The target is holo-acyl carrier protein synthase from Malacoplasma penetrans.

Target sequence: MNYKMEKTINKPNFNIGIDVTKIDYFVNKSDKFIKRLLTDNEYNQYLKIDNNLKPRFLASRWALKEATFKAINEFHKIFFINIEFIKNDNNSYTCTTFKNVKVSISYDGNQVFATAIYLN

Starting nanobody, numbered sequentially along the chain: QVQLVESGGRLVQTGGSLRLSCAASGDTDDLSEMGWFRQAPGKEREFVAAILYTMRFTYYADSVAGRFTISRDNAKNTVALQMNSLKPEDTAIYYCAAESSRSGTSGKVYWGQGTQVTVSS

In silico complex, binder last:
Amino acid sequence: MNYKMEKTINKPNFNIGIDVTKIDYFVNKSDKFIKRLLTDNEYNQYLKIDNNLKPRFLASRWALKEATFKAINEFHKIFFINIEFIKNDNNSYTCTTFKNVKVSISYDGNQVFATAIYLN
Amino acid sequence: QVQLVESGGRLVQTGGSLRLSCAASGDTDDLSEMGWFRQAPGKEREFVAAILYTMRFTYYADSVAGRFTISRDNAKNTVALQMNSLKPEDTAIYYCAAESSRSGTSGKVYWGQGTQVTVSS
């Protein structure tokens, strides 16, 4: 390593967010609640999900949005609710709102764990 | 259409407190989130605080967390921002804003005209 280059180390060029959400919280939510939580694209996906999996769908989208919001430190021009995700065929998730955000999700019983990394 | 009207901005001393209010009228059933942004002279408009109509969640910019509290009165369609421990850096025009997650013309944000907050030394 160059001694001169090590005098001033730049801050890390990323931020991280994590969230844990209970699936049972989203059982028996009204359509108005769901429409206020999801973007139009996410709502169209929601309508296609088997009824018994709809609470997990809602919990996953909420956890992803909250983890992403914690990771982004430049939330100057967008409200929380418009952070949008699409589930890919390989079961990964893509944030369509921010190209420089990568996410991952895991499930354990009644819990959804979401992580988000913002890459400057 | 949604109209937003802010009130409560004025001159206060450092360390003081101030309460801003925003009244929403018109087609408010479509709103999913309301909040406050601010713009100081020569700076970009920045997020301050927001409250979701669903989930009952509130969020704050790091610079105001612990000092500002956002709240909503469902009966009056009003959102308030309680501002405590004010600093000169809080001097800005404060704008009320609202957005729907259900917009076919997504990204439409309704803005108020703004209310001036000035914090003196």

All structures and outcomes described here are computed predictions, not experimental measurements.

The first mutant carries F57→L in CDR2, where the binder's phenylalanine rests against target W62 and E66. The edit is predicted to weaken binding relative to the starting sequence, which remains the parent. The mutant has no reliable modelled pose, so its contacts are unknown. Leucine may cover W62 less well than a flat aromatic ring does.

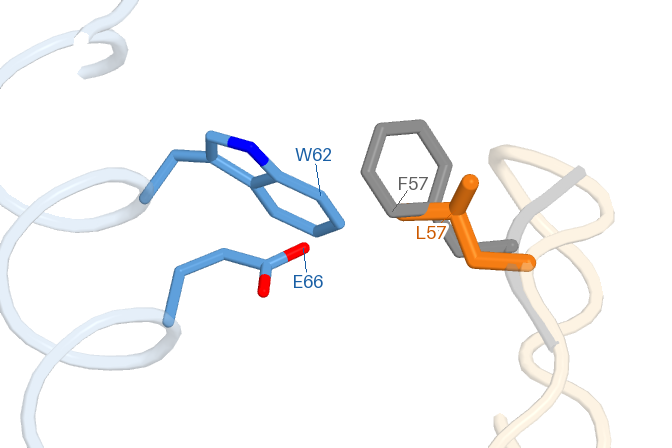
F57→L near target W62 and E66, with the old side chain in gray, the new one in orange and target residues in blue. Throughout, dashed lines are the polar contacts of just the one model drawn; the discussion ignores those that don't recur across predictions.

E99→A shortens a CDR3 residue that packs against target F79 and hydrogen-bonds to N82. The mutant's predicted binding outperforms that of the parent sequence, and the edit is carried forward. Alanine keeps the F79 contact and gives up the hydrogen bond. Placing a charged carboxylate beside the aromatic ring probably costs more than that bond returns.

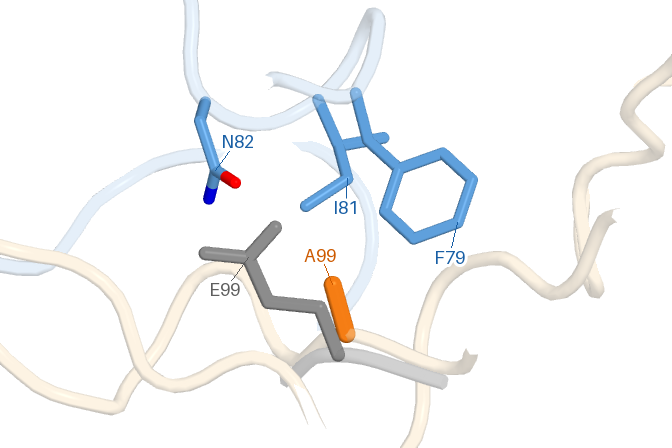
E99→A with target F79, I81 and N82.

S101→D alters a CDR3 serine that hydrogen-bonds to the backbone of target K35, R36 and L38 and touches I81. The computed outcome is a large loss of binding. The pose shifts, and aspartate contacts only R36. Binder S32 loses its hydrogen bond to the R36 backbone and binder R102 leaves K35, while framework F47 meets target F69. A larger, charged group probably fits poorly so close to the target backbone.

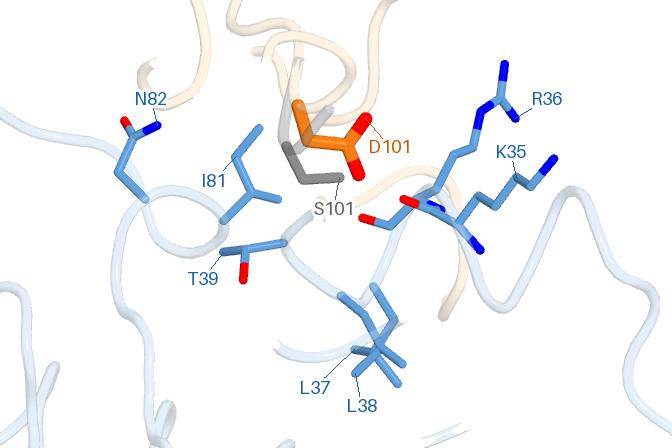
S101→D with target K35, R36, L38 and I81.

In CDR1, S32→W replaces a serine that hydrogen-bonds to the target's R36 backbone and lies against R36 and I81. The edit is expected to weaken binding greatly. No dependable pose emerges, but the space between these target residues is plausibly too narrow for an indole ring.

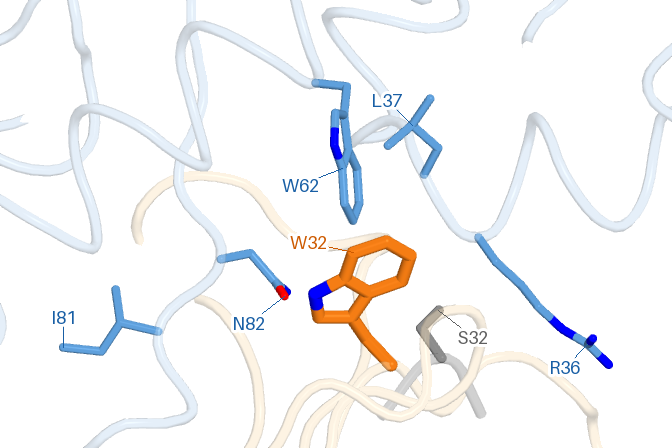
S32→W with target R36, L37 and I81.

E33→F changes the next CDR1 residue, which packs along target F79, F80 and I81 and hydrogen-bonds to the backbone of F80 and I81. In predicted binding, the mutant falls far below the parent sequence. Its placement on the target is uncertain. Despite the hydrophobic surroundings, the site may need a hydrogen-bond acceptor, which phenylalanine's side chain lacks.

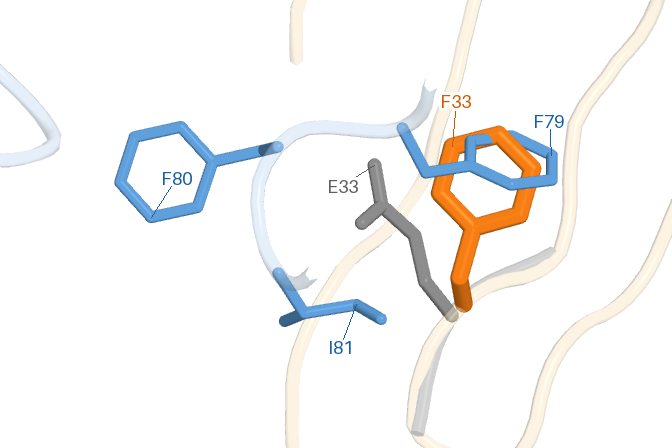
E33→F laid onto the parent's pose, with target F79, F80 and I81.

E33→I puts a branched aliphatic residue in place of the same glutamate. The predicted outcome is a large loss of binding. Isoleucine still touches target F79, F80 and I81 but forms no hydrogen bonds to them. Elsewhere, binder F47 and Y59 gain contacts while S32, M55 and F57 lose some. Packing alone appears unable to replace the carboxylate's hold on the backbone.

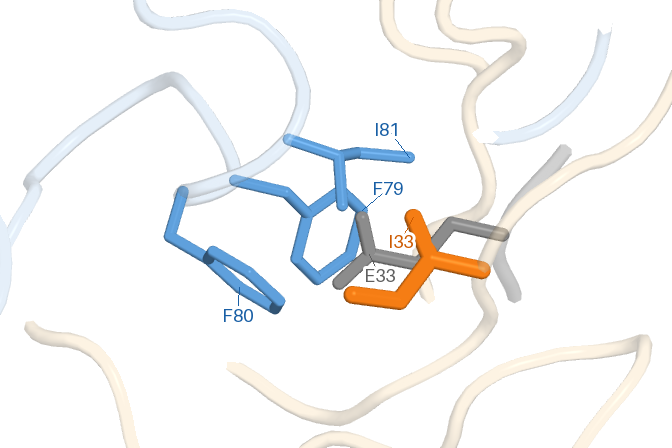
E33→I with target F79, F80 and I81.

E33→G removes that side chain altogether. The edit is predicted to weaken binding sharply. Glycine only grazes target F79, and framework F37 and R45 come against target K77, bringing the positive charges of R45 and K77 close together. The loss of backbone hydrogen bonds is the likeliest cause common to the phenylalanine, isoleucine and glycine results.

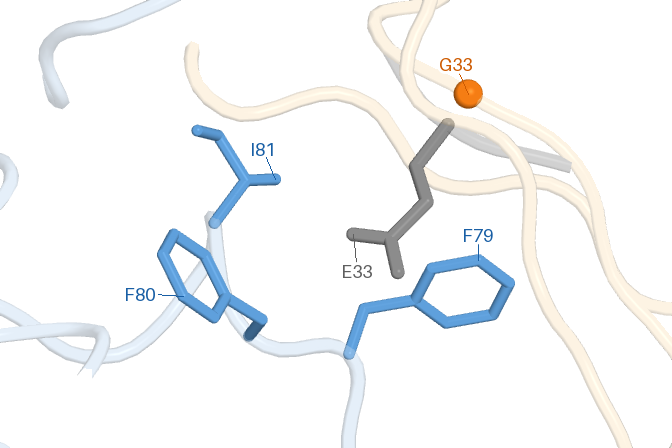
E33→G with target F79, F80 and I81.

D29→W replaces a CDR1 aspartate that forms a salt bridge with target K32 and hydrogen-bonds through its own backbone to R36. The mutant's modelled binding underperforms that of the parent sequence. The backbone bond survives, but the salt bridge does not. Binder Y59 gains a hydrogen bond to target E66, while binder F57, Y59 and S101 lose contacts with F80 or I81. The missing charge pair probably contributes to the decline.

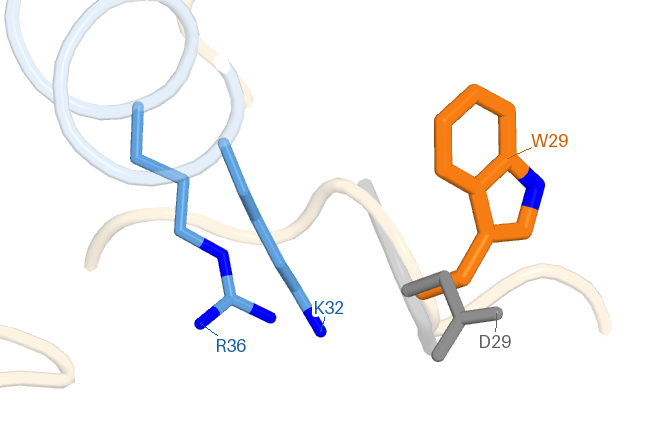
D29→W with target K32 and R36.

L52→I moves the branch point of a CDR2 side chain that sits against target W62, F80 and I81. The computed outcome is a loss of binding. Isoleucine no longer reaches I81, binder F57 loses contact with F80, and binder R72 approaches the like-charged target R36. This hydrophobic patch seems sensitive to shape, since the two side chains are the same size.

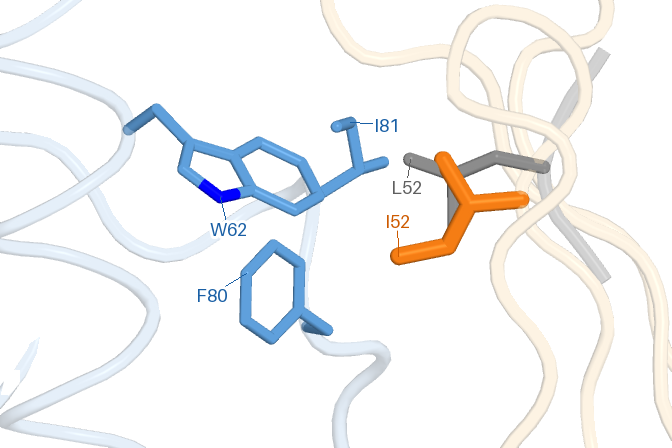
L52→I with target W62, F80 and I81.

S100→D adds a negative charge in CDR3, at a residue whose backbone hydrogen-bonds to target N82. The edit is expected to weaken binding. Aspartate retains the same bond, and the contacts offer no explanation for the drop.

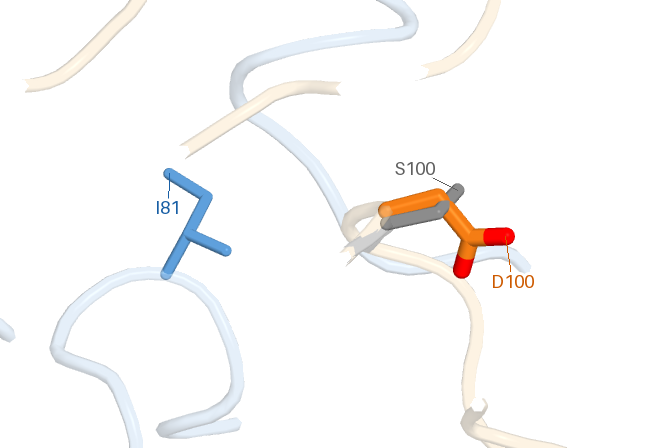
S100→D with target I81.

A99→S adds a hydroxyl to the CDR3 alanine that touches target F79. The mutant's predicted binding parallels that of the parent sequence, which keeps alanine. Serine maintains the F79 contact and restores a hydrogen bond to N82. Taken with the glutamate result, this suggests that a small, uncharged side chain matters more here than bonding to N82.

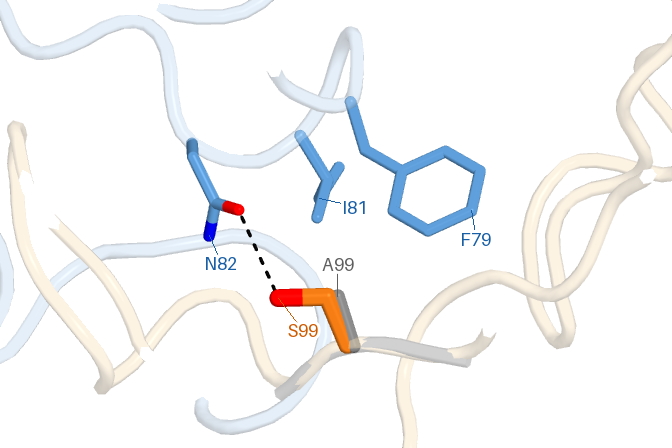
A99→S with target F79, I81 and N82.

R102→Y replaces a CDR3 arginine that lies against target K35 and D40 and forms a salt bridge with D40. The modelled outcome is a loss of binding. Tyrosine packs against K35, D40 and Y43, the backbones of binder S103 and G104 hydrogen-bond to D40, and binder T54 reaches target L37. These added contacts apparently do not make up for the salt bridge.

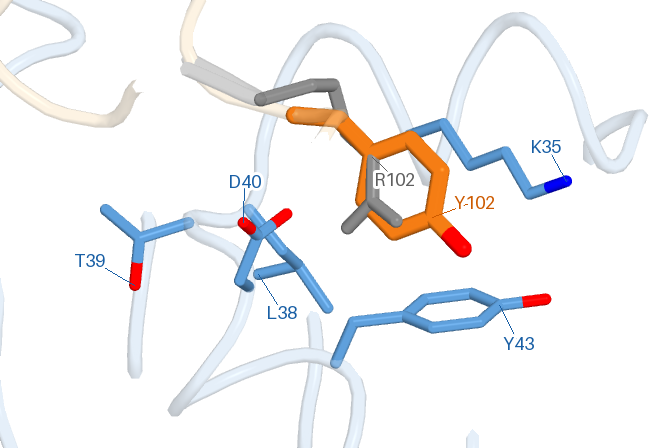
R102→Y with target K35, D40 and Y43.

L31→W enlarges a CDR1 residue whose contact with the target is a hydrogen bond from its own backbone to R36. The edit is predicted to weaken binding. That bond persists, but binder Y53 no longer rests on R36. The effect may be indirect, with leucine helping to position the neighbouring loops.

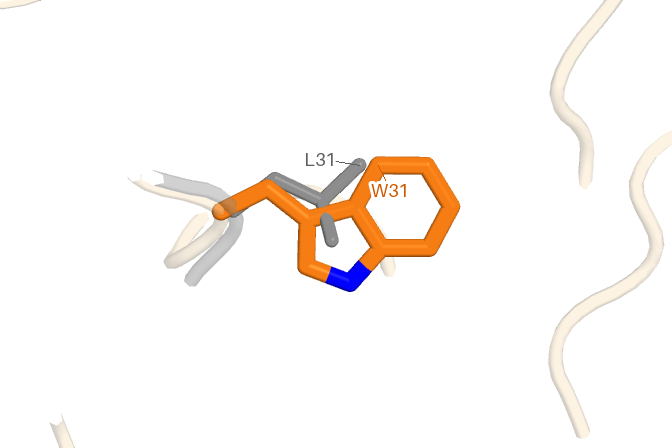
L31→W, with no target residue close enough to be drawn.

G104→R introduces a long, positive side chain at a CDR3 position that only brushes target D40. The mutant's computed binding roughly matches that of the parent sequence, and glycine is retained. Arginine makes no lasting contact with the target. It probably stays in solvent, gaining nothing from the nearby negative charge.

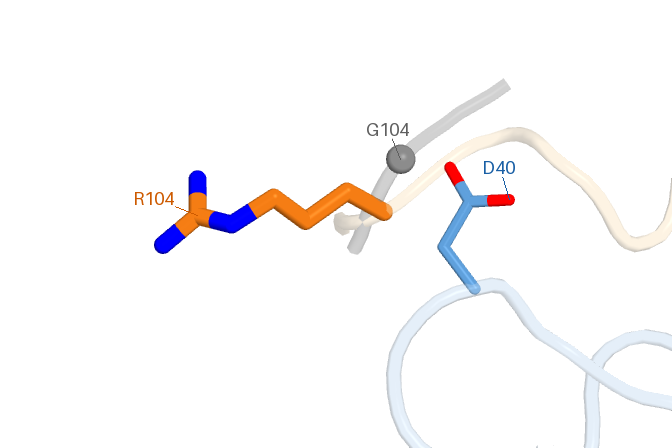
G104→R with target D40.

L31→H places a polar ring at the CDR1 position whose backbone bonds to target R36. The predicted outcome is a loss of binding. The bond is unchanged, so the contacts do not account for the result. As with tryptophan, a ring may support the loop's shape less well than leucine.

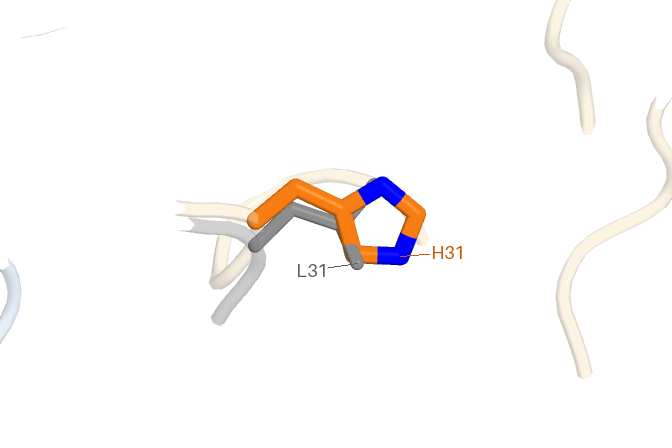
L31→H, with no target residue near enough to appear.

R102→S puts a small, neutral residue in place of the arginine that contacts target K35 and pairs with D40. The edit is expected to weaken binding. Serine scarcely reaches D40 and has no contact with K35. Because bulky tyrosine also falls short, positive charge is probably what this position contributes.

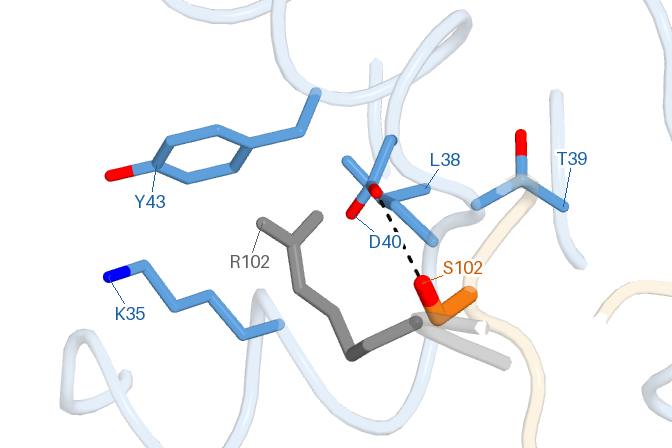
R102→S with target K35, D40 and Y43.

S101→A removes the CDR3 hydroxyl that hydrogen-bonds to the backbone of target K35, R36 and L38, at a residue that also touches I81. The mutant's predicted binding surpasses that of the parent sequence, and the edit is carried forward alongside E99→A. Alanine keeps only the I81 contact. The hydrogen bonds may not repay the cost of stripping water from the hydroxyl, and a tight site favoring a small nonpolar group would also explain the aspartate result.

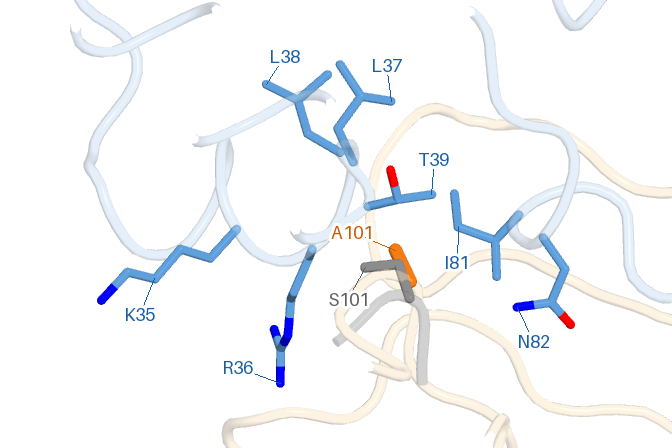
S101→A with target K35, R36, L38 and I81.

T54→V exchanges a hydroxyl for a methyl group on a CDR2 residue that packs against target F33 and R36. The computed outcome is a gain in binding over the parent sequence, and the edit is kept. Valine touches the same residues. With nearly the same shape as threonine, it probably makes a better nonpolar match for the F33 ring and the aliphatic part of R36.

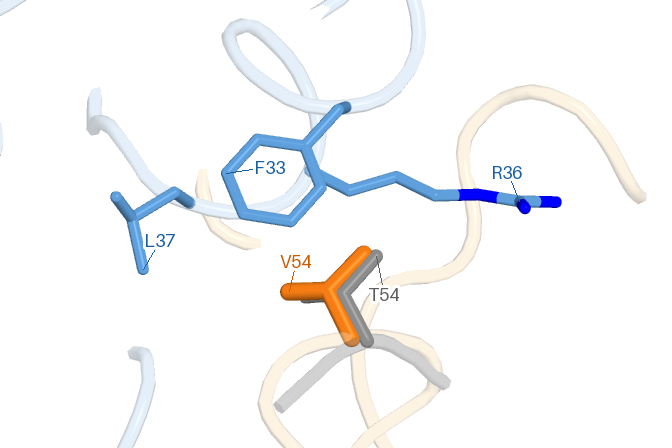
T54→V with target F33, R36 and L37.

The best design combines T54→V, E99→A and S101→A. It has a confidently modelled interface and is predicted to bind far better than the starting nanobody.

Final sequence: QVQLVESGGRLVQTGGSLRLSCAASGDTDDLSEMGWFRQAPGKEREFVAAILYVMRFTYYADSVAGRFTISRDNAKNTVALQMNSLKPEDTAIYYCAAASARSGTSGKVYWGQGTQVTVSS

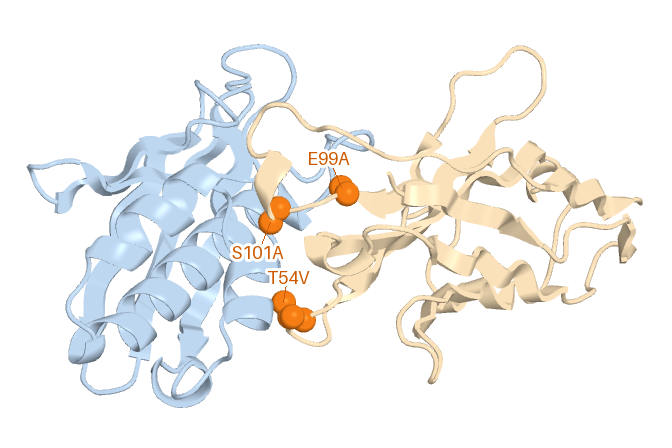
The final complex, with the target in pale blue, the binder in pale orange and the side chains that differ from the start as orange spheres.

The predictions favor a binder that covers the target's hydrophobic surface closely while keeping selected polar contacts. Target F79, F80 and I81 lie at the centre. Binder E33 bonds to the backbone of F80 and I81, and every replacement tested is strongly disfavored. Small residues suit the positions around it: serine at binder 32, alanine or serine at 99 against F79, and alanine at 101 against I81. In CDR2, the preferred side chains are leucine at 52 and phenylalanine at 57 against target W62 and F80, and valine at 54 against target F33 and R36. Binder M55 and Y59 extend this packing but are untested.

At the edges, the predictions favor charges that complement the target, with binder D29 facing K32 and binder R102 facing D40, although only the first pair forms a salt bridge in the final model. Leucine is preferred at binder 31, and arginine at 104 adds nothing. The changes to avoid are bulk at binder 32, rings at 31, acidic side chains at 99 to 101, and nonpolar replacements for E33. Extra contacts alone do not signal better predicted binding, since each retained edit removes a polar group from a side chain that lies against a hydrophobic target residue.